Designing an antibody against a bacterial VRR-NUC domain

How does an antibody grip a surface that is both oily and polar? This site on a bacterial VRR-NUC domain-containing protein mixes helical leucines with glutamine, aspartate and exposed backbone. A binder must cover the hydrocarbon while supplying partners for polar groups that lose their water.

Target: MSEKEWMAQVLQLADLLGWLCYHTHDSRRSREGFPDLVLAKAGRRTIFAELKTETGATTPAQDRWIATLRAAGDRVFVWRPADLLEVAQTLRE

Starting antibody: VH: EVQLVQSGAEVKKPGASVKVSCKASGYTFTDHVIYWVRQAPGQGLEWIGEIYPGFGKTNFNEKFKSRATLTVDTSTSTAYLELSSLRSEDTAVYYCARVRGEQYWGQGTLVTVSS VL: DIQMTQSPSSLSASVGDRVTITCKASQNILFLLAWFQQKPGKAPKGLIYSADNLNSGVPSRFSGSGSGTDFTLTISSLQPEDFATYYCQQLLYNPWTFGQGTKVEIK

In silico complex, binder last:
Amino acid sequence: MSEKEWMAQVLQLADLLGWLCYHTHDSRRSREGFPDLVLAKAGRRTIFAELKTETGATTPAQDRWIATLRAAGDRVFVWRPADLLEVAQTLRE
Amino acid sequence: EVQLVQSGAEVKKPGASVKVSCKASGYTFTDHVIYWVRQAPGQGLEWIGEIYPGFGKTNFNEKFKSRATLTVDTSTSTAYLELSSLRSEDTAVYYCARVRGEQYWGQGTLVTVSS
Amino acid sequence: DIQMTQSPSSLSASVGDRVTITCKASQNILFLLAWFQQKPGKAPKGLIYSADNLNSGVPSRFSGSGSGTDFTLTISSLQPEDFATYYCQQLLYNPWTFGQGTKVEIK
Repeated sequence: MSEKEWMAQVLQLADLLGWLCYHTHDSRRSREGFPDLVLAKAGRRTIFAELKTETGATTPAQDRWIATLRAAGDRVFVWRPADLLEVAQTLRE
Repeated sequence: EVQLVQSGAEVKKPGASVKVSCKASGYTFTDHVIYWVRQAPGQGLEWIGEIYPGFGKTNFNEKFKSRATLTVDTSTSTAYLELSSLRSEDTAVYYCARVRGEQYWGQGTLVTVSS
Repeated sequence: DIQMTQSPSSLSASVGDRVTITCKASQNILFLLAWFQQKPGKAPKGLIYSADNLNSGVPSRFSGSGSGTDFTLTISSLQPEDFATYYCQQLLYNPWTFGQGTKVEIK
């Protein structure tokens, strides 16, 4: 599954489960390494998600963002297609 | 209240194309996925695909991917399904729907393909 | 593709009867199952989302249960307006797939 296909599937599931979704259309205009998705829902903690193919690696810039956001108390995930069931359970909560 | 209002019935010949519209109101159009489903006469339902208007992201059932095009016009809050190379087995009622917990359905558009 | 199998394909019941319709998924779909009703010549109407959540405006005589692969729609006391065809739908895996439908006829 391509990263593009995986992104579309995660966006579909997030919308289905009531989350407002943010994703940049042009990553060249975003700060390097920022997570692909921000998901918000009333009464729930905000989710930041980096999306990868099954074998894709995070970059050093992505790792820095992930660590920094987690240290700030935010929920940050790296989601791969094999995580689909975990993704669904997280978005339910 | 959420409303999805579709374009009127179409009669087409085999090999032609059809473009069905779905005008949304009662919510922020760009915030939610719109999906398309069809139902052949006397038969079950079949998912065609979907589009997320705010992102332009699409997913398709592989059965339709080569013939179906999903687009939106955000200025008019309207989604479009275009299906090309029509065959008699494409005769069906075509629905748009918004799915976010609850489902909201358009009234349906009958497309008849006959020679 | 995920196969969704409904049982029974049709049934006849009297007003006031308890009606149970089942839906089986060919693999685990967690809670990502919806139920909807369709009357002849009409658009589908959503009843239940996420397996057991009642859509707003739907009478409380409708309920859903189940998870994983086995799901149930129950109508606790069948009313004349409830004769229709009922469908389940899985919403976890692409393509989204539907059960073949259960036609409920009132005697």

All structures and binding effects here are computed, and none has been tested experimentally. H: and L: mark the antibody's heavy and light chains, each numbered sequentially; target residues have no prefix. Every round modifies the current lead, initially the starting antibody.

What does one added hydroxyl do in H:F55Y, where phenylalanine lies against L11, C21, Y22, H23 and H25? Predicted affinity is much lower. The tyrosine finds no stable contact, and H:Y52 loses D15, suggesting that the hydroxyl fits poorly and unsettles the loop.

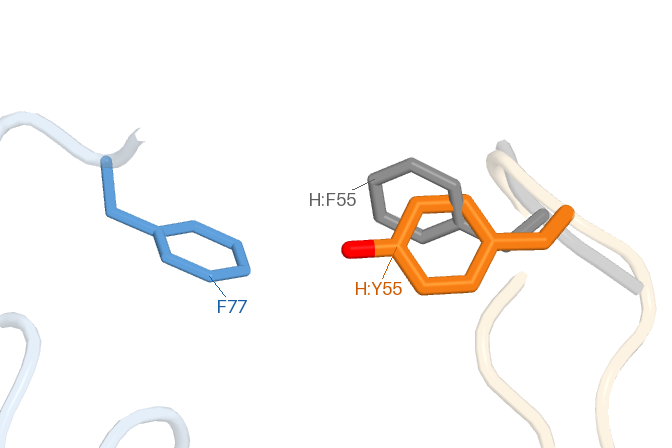
H:F55Y near target F77, with the old binder overlaid on the new pose; old side chains are gray, new ones orange and target residues blue. These views use one predicted model apiece and draw its polar contacts as dashes; the description keeps to bonds found in a majority of the models.

How does L:L92F fare, putting a ring where leucine meets L84? The predicted effect is strongly negative. No reliable pose emerges, so crowding by the larger side chain is only a guess.

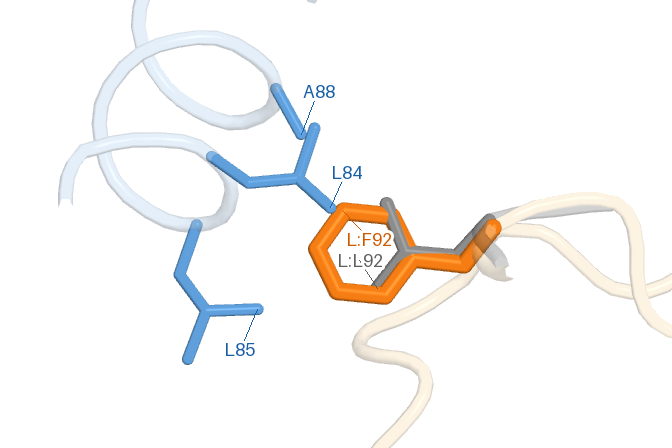
L:L92F overlaid on the lead's pose, near L84, L85 and A88.

What about H:V33I, H:R100Y and L:L91N together, at positions touching D15, G18 and L16 respectively? Predicted affinity is higher, and this becomes the current lead. Isoleucine adds Q12 while keeping the backbone hydrogen bond to D15. Tyrosine spreads over D15, G18 and W19 and hydrogen-bonds to the G18 backbone, while asparagine retains L16. H:N59 also bonds to the A8 backbone. Broader coverage probably helps, though no single replacement can take the credit.

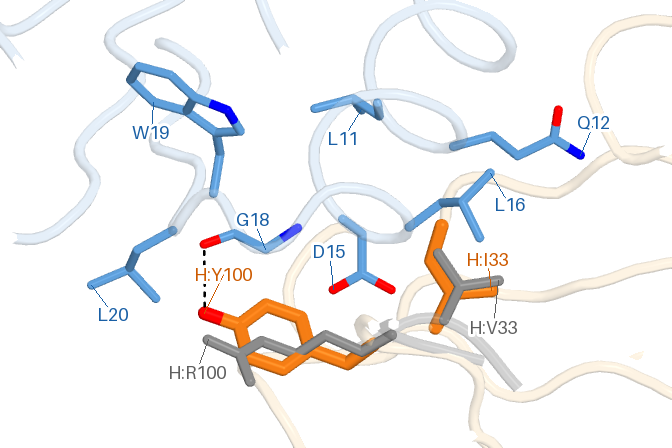
H:R100Y and H:V33I with Q12, D15, G18 and W19.

Next, what happens with H:I33L, H:Y35L and H:Y52M? H:I33 holds Q12 and D15, H:Y35 grazes both, and H:Y52 covers L11, D15 and C21. The result is a large predicted loss. H:L33 preserves its contacts, but H:L35 has no steady partner, and methionine touches only A8 and L11. Removing two rings may leave the area around D15 poorly filled.

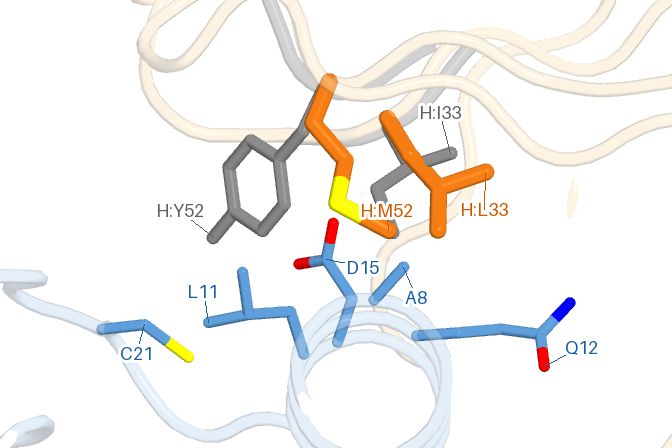
H:I33L and H:Y52M with A8, L11, Q12, D15 and C21.

Consider H:Y35N, H:Y52L and L:Y93Q: what follows from replacing those same two tyrosines and a third that rests on L84? This is predicted to impair binding severely. The model cannot place the antibody with confidence, and the three changes cannot be disentangled.

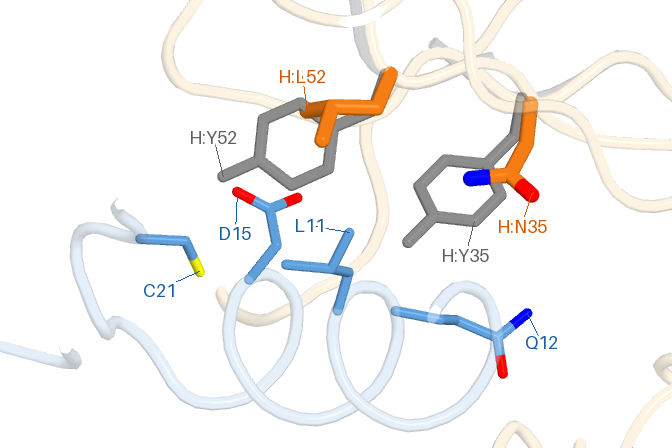
H:Y52L and H:Y35N overlaid on the lead's pose, near L11, Q12, D15 and C21.

H:E50 hydrogen-bonds to Q12, and L:Y93 touches L84. What do H:E50K and L:Y93L do? Predicted affinity is essentially unchanged, and the lead stays. Lysine also bonds to Q12, plausibly because an amide can both donate and accept hydrogen bonds. The leucine lets go of L84, and H:Y52 and H:F55 shed some contacts, with little net cost.

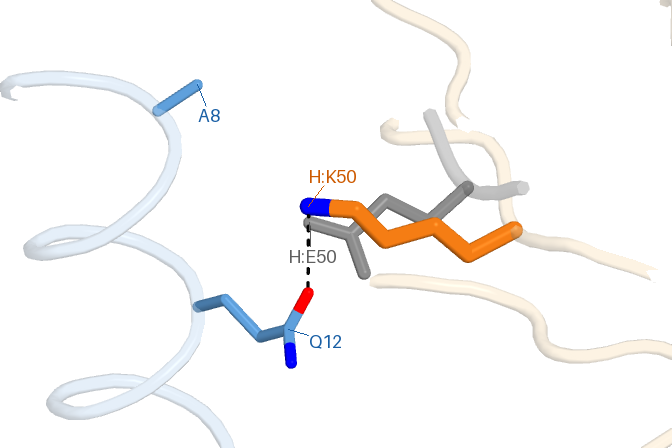
H:E50K with A8 and Q12.

How does H:D31M compare, exchanging an aspartate against L20 for a hydrophobic side chain? The predicted effect is neutral, so it is not kept. Methionine only brushes D15 and L20. H:K57 gains H23 while H:N59 loses its bond to A8, changes that may offset each other.

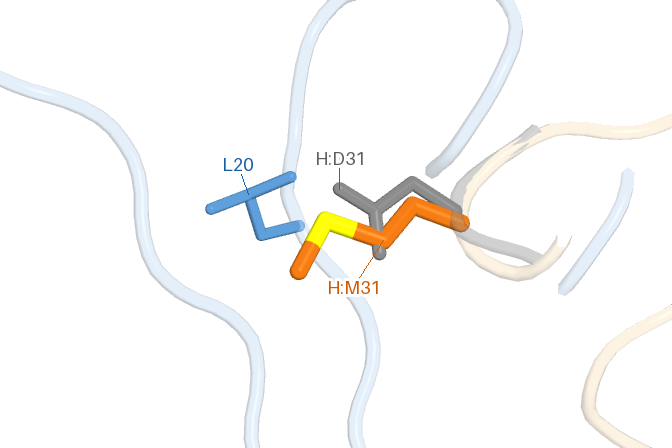
H:D31M beside L20.

What if H:F55L replaces the ring lying on L11, C21, Y22 and H23? Predicted affinity holds about steady, and the lead remains. Leucine retains only H23. Evidently this position tolerates a smaller nonpolar group better than an added hydroxyl, although contacts alone do not explain the difference.

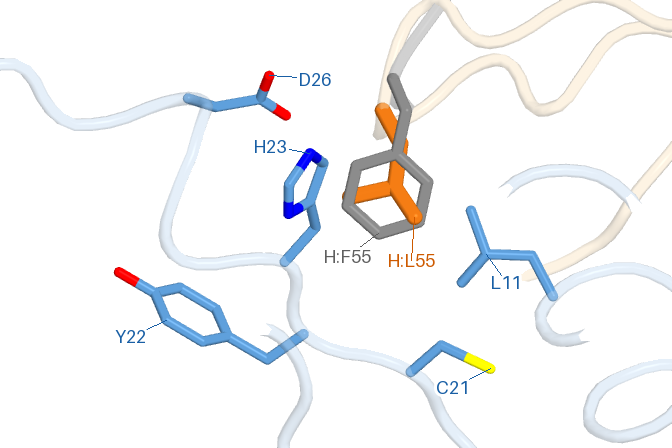
H:F55L with L11, C21, Y22, H23 and D26.

Where do H:Y52S, H:Y100P and L:L32P take us? The tyrosines flank D15, and the leucine meets L13 and L17. Predicted affinity is far lower, with no dependable pose. All three remove packing surface, and the prolines may also distort their loops.

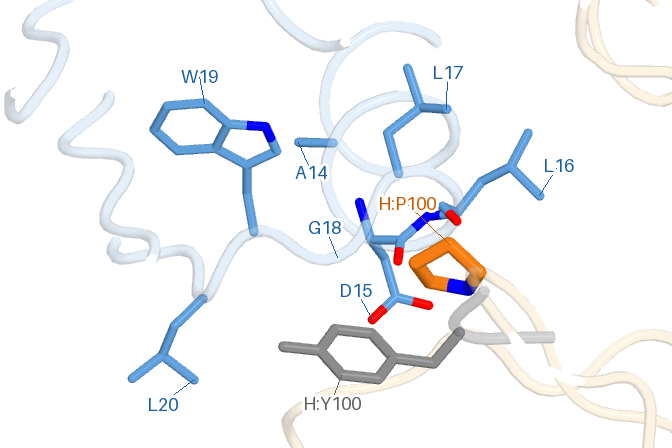
H:Y100P overlaid on the lead's pose, near D15, G18 and W19.

And H:Y35E with H:T58S, where the original residues lightly touch Q12 and D15, and A8, respectively? The predicted effect is sharply negative, and the binding geometry is uncertain. A new carboxylate near D15 could be repelled, but the serine may contribute too.

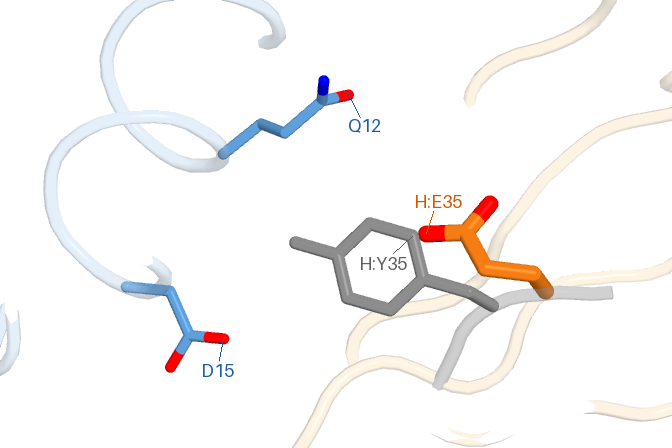
H:Y35E with Q12 and D15.

What comes of H:Y52F and L:D52N, altering the tyrosine on L11, D15 and C21 and an aspartate at the fringe of R92? There is no clear predicted change, and neither is adopted. Both keep their contacts, suggesting that H:Y52 works through its ring and can spare the hydroxyl.

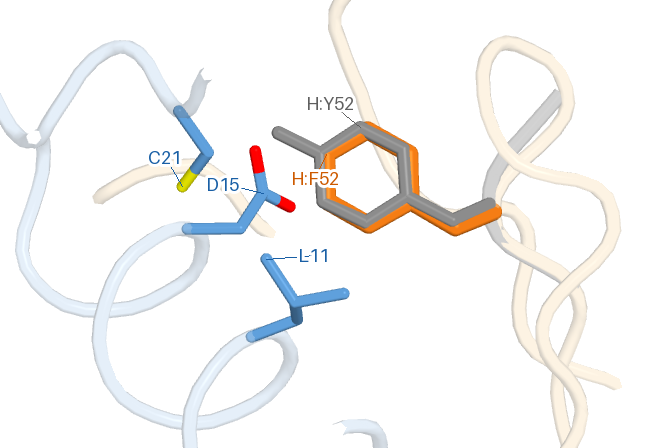
H:Y52F with L11, D15 and C21.

Now take H:Y100L, L:L32V and L:Y93G: how does shrinking the residues on D15, G18 and W19, on L13 and L17, and on L84 turn out? It brings a large predicted loss. Leucine keeps only G18, valine only L13, and glycine merely skims Q9. Hydrogen bonds from H:N59 and L:N94 vanish too, consistent with a loosening of the whole interface.

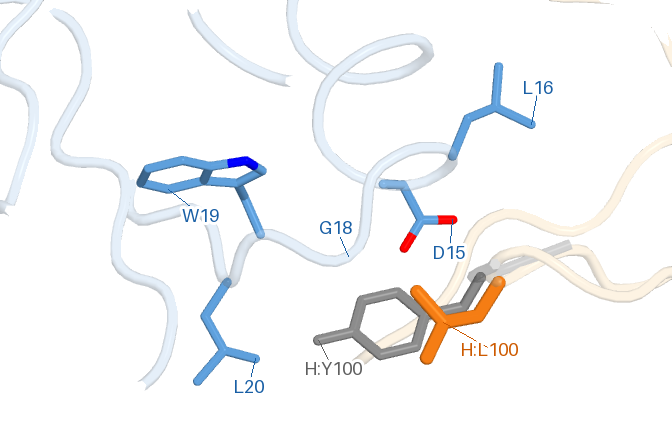
H:Y100L with D15, L16, G18, W19 and L20.

H:V99 rests against L16, and H:G101 makes a backbone-to-backbone hydrogen bond with it. What do H:V99S and H:G101L bring? The pair is predicted to improve binding and becomes the current lead. Serine hydrogen-bonds to D15, while leucine preserves the backbone bond and adds packing against L17 and G18. Either may outweigh the loss of the bond from H:Y100 to G18.

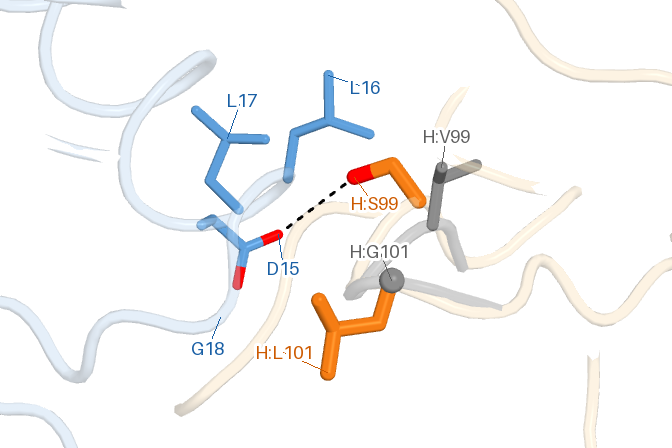
H:G101L and H:V99S with D15, L16, L17 and G18.

What of H:Y52D, H:F55V and H:Q103I, changing two rings on L11 and C21 and a glutamine just reaching L16? Predicted affinity is much lower. Without a trustworthy pose, lost aromatic packing and repulsion between the new aspartate and D15 remain hypotheses.

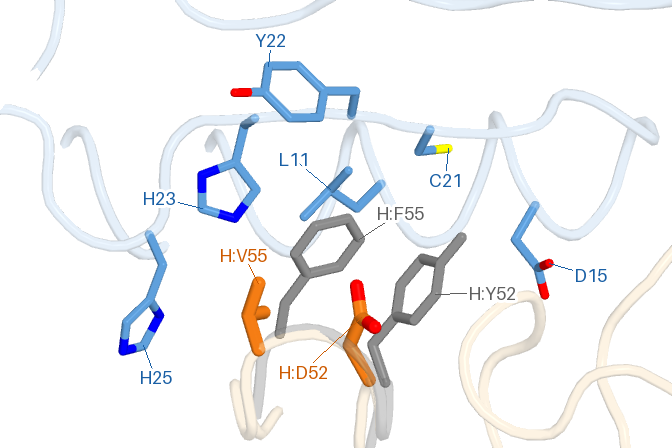
H:F55V and H:Y52D overlaid on the lead's pose, near L11, D15, C21 and H23.

How do H:T58S and L:L92E fare, at the edge of A8 and against L84? The predicted effect is heavily negative, and the pose is unresolved. Burying a charge against leucine would be costly, but H:T58S has now appeared in two large predicted losses and cannot be cleared.

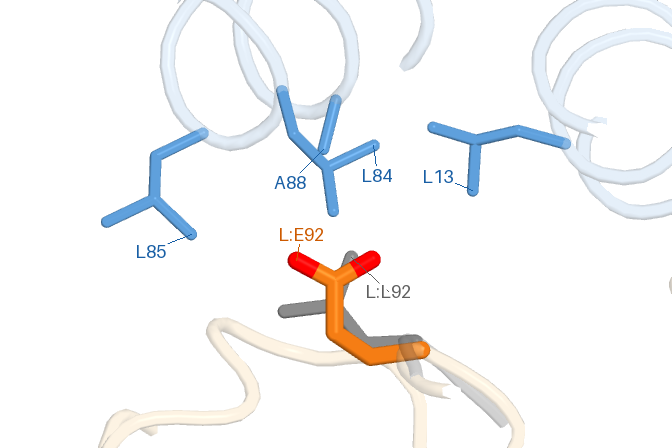
L:L92E overlaid on the lead's pose, near L13, L84, L85 and A88.

L:F31 spans L17, A88 and R92, while L:Y93 meets L84. What follows from L:F31V and L:Y93K? They are predicted to impair binding greatly. Lysine still reaches L84, but valine retains only R92, and a salt bridge from L:D52 to R92 disappears. New contacts elsewhere, including a salt bridge from H:K65 to E5, apparently cannot compensate.

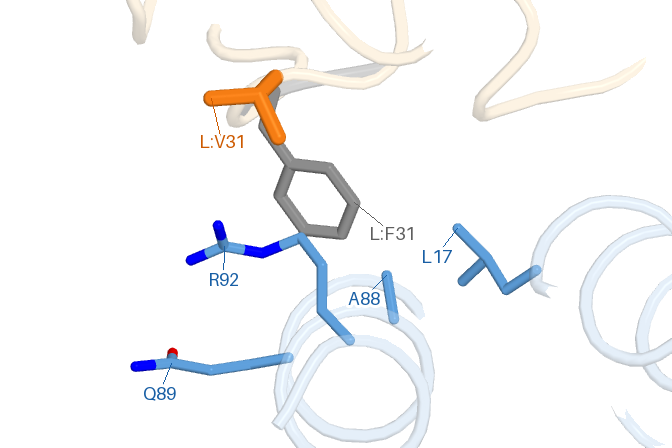
L:F31V with L17, A88, Q89 and R92.

What does H:E50S do, shortening the glutamate that packs against and hydrogen-bonds to Q12? It yields a predicted gain and becomes the current lead. Serine keeps the hydrogen bond, H:N59 adds bonds to Q12 and the Q9 backbone, and H:K57 reaches A8, although the H:S99 bond to D15 and the L:D52 salt bridge are lost. Since lysine here, tested alongside L:Y93L, changed little, small size may be what lets the neighbors approach.

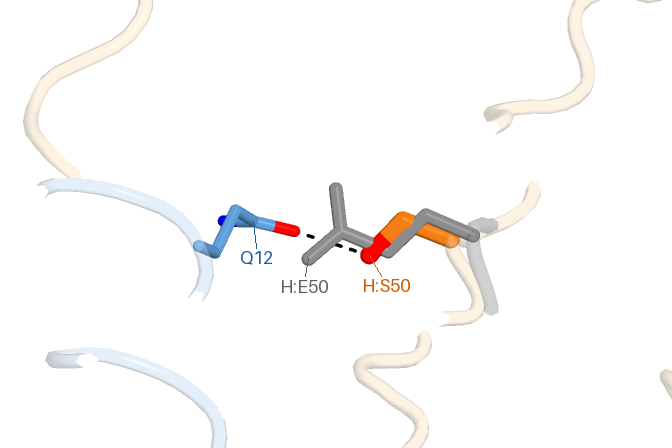
H:E50S beside Q12.

The best design overall carries H:V33I, H:E50S, H:V99S, H:R100Y, H:G101L and L:L91N. Its modeled interface is confident, and its predicted affinity is far higher than at the start.

Final antibody: VH: EVQLVQSGAEVKKPGASVKVSCKASGYTFTDHIIYWVRQAPGQGLEWIGSIYPGFGKTNFNEKFKSRATLTVDTSTSTAYLELSSLRSEDTAVYYCARSYLEQYWGQGTLVTVSS VL: DIQMTQSPSSLSASVGDRVTITCKASQNILFLLAWFQQKPGKAPKGLIYSADNLNSGVPSRFSGSGSGTDFTLTISSLQPEDFATYYCQQNLYNPWTFGQGTKVEIK

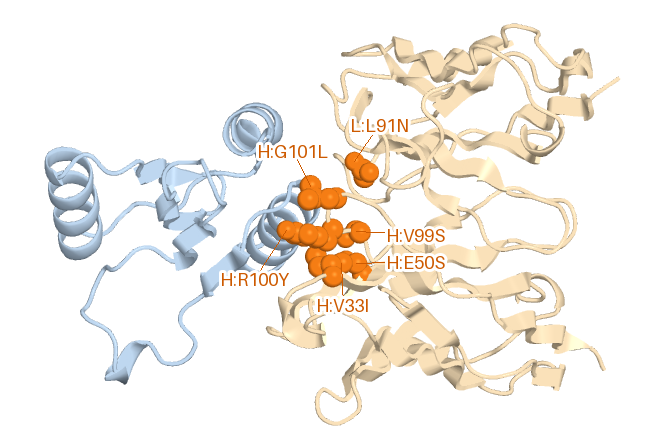
The whole final complex, with the target pale blue, the binder pale orange and side chains that differ from the start as orange spheres.

So what does this target want? The predictions favor compact, neutral hydrogen-bonding partners around Q12: H:S50, H:N59 and L:N94. D15 is held by H:H32 and the backbone of H:I33, and flanked by rings at H:Y52 and H:Y100. Phenylalanine appears to serve at H:52, while H:55 accepts phenylalanine or leucine. H:L101 combines a backbone bond to L16 with packing on L17 and G18. On the light chain, hydrophobic L:F31, L:L32 and L:L92 cover L13, L17, L84 and A88.

The clearest things to avoid are tyrosine at H:55 and phenylalanine at L:92, each a large predicted loss on its own. The predictions also disfavor removing the rings at H:35, H:52, H:100 and L:31, shrinking L:L32, or introducing acids beside D15 or L84, though those lessons come from combined replacements and are less certain.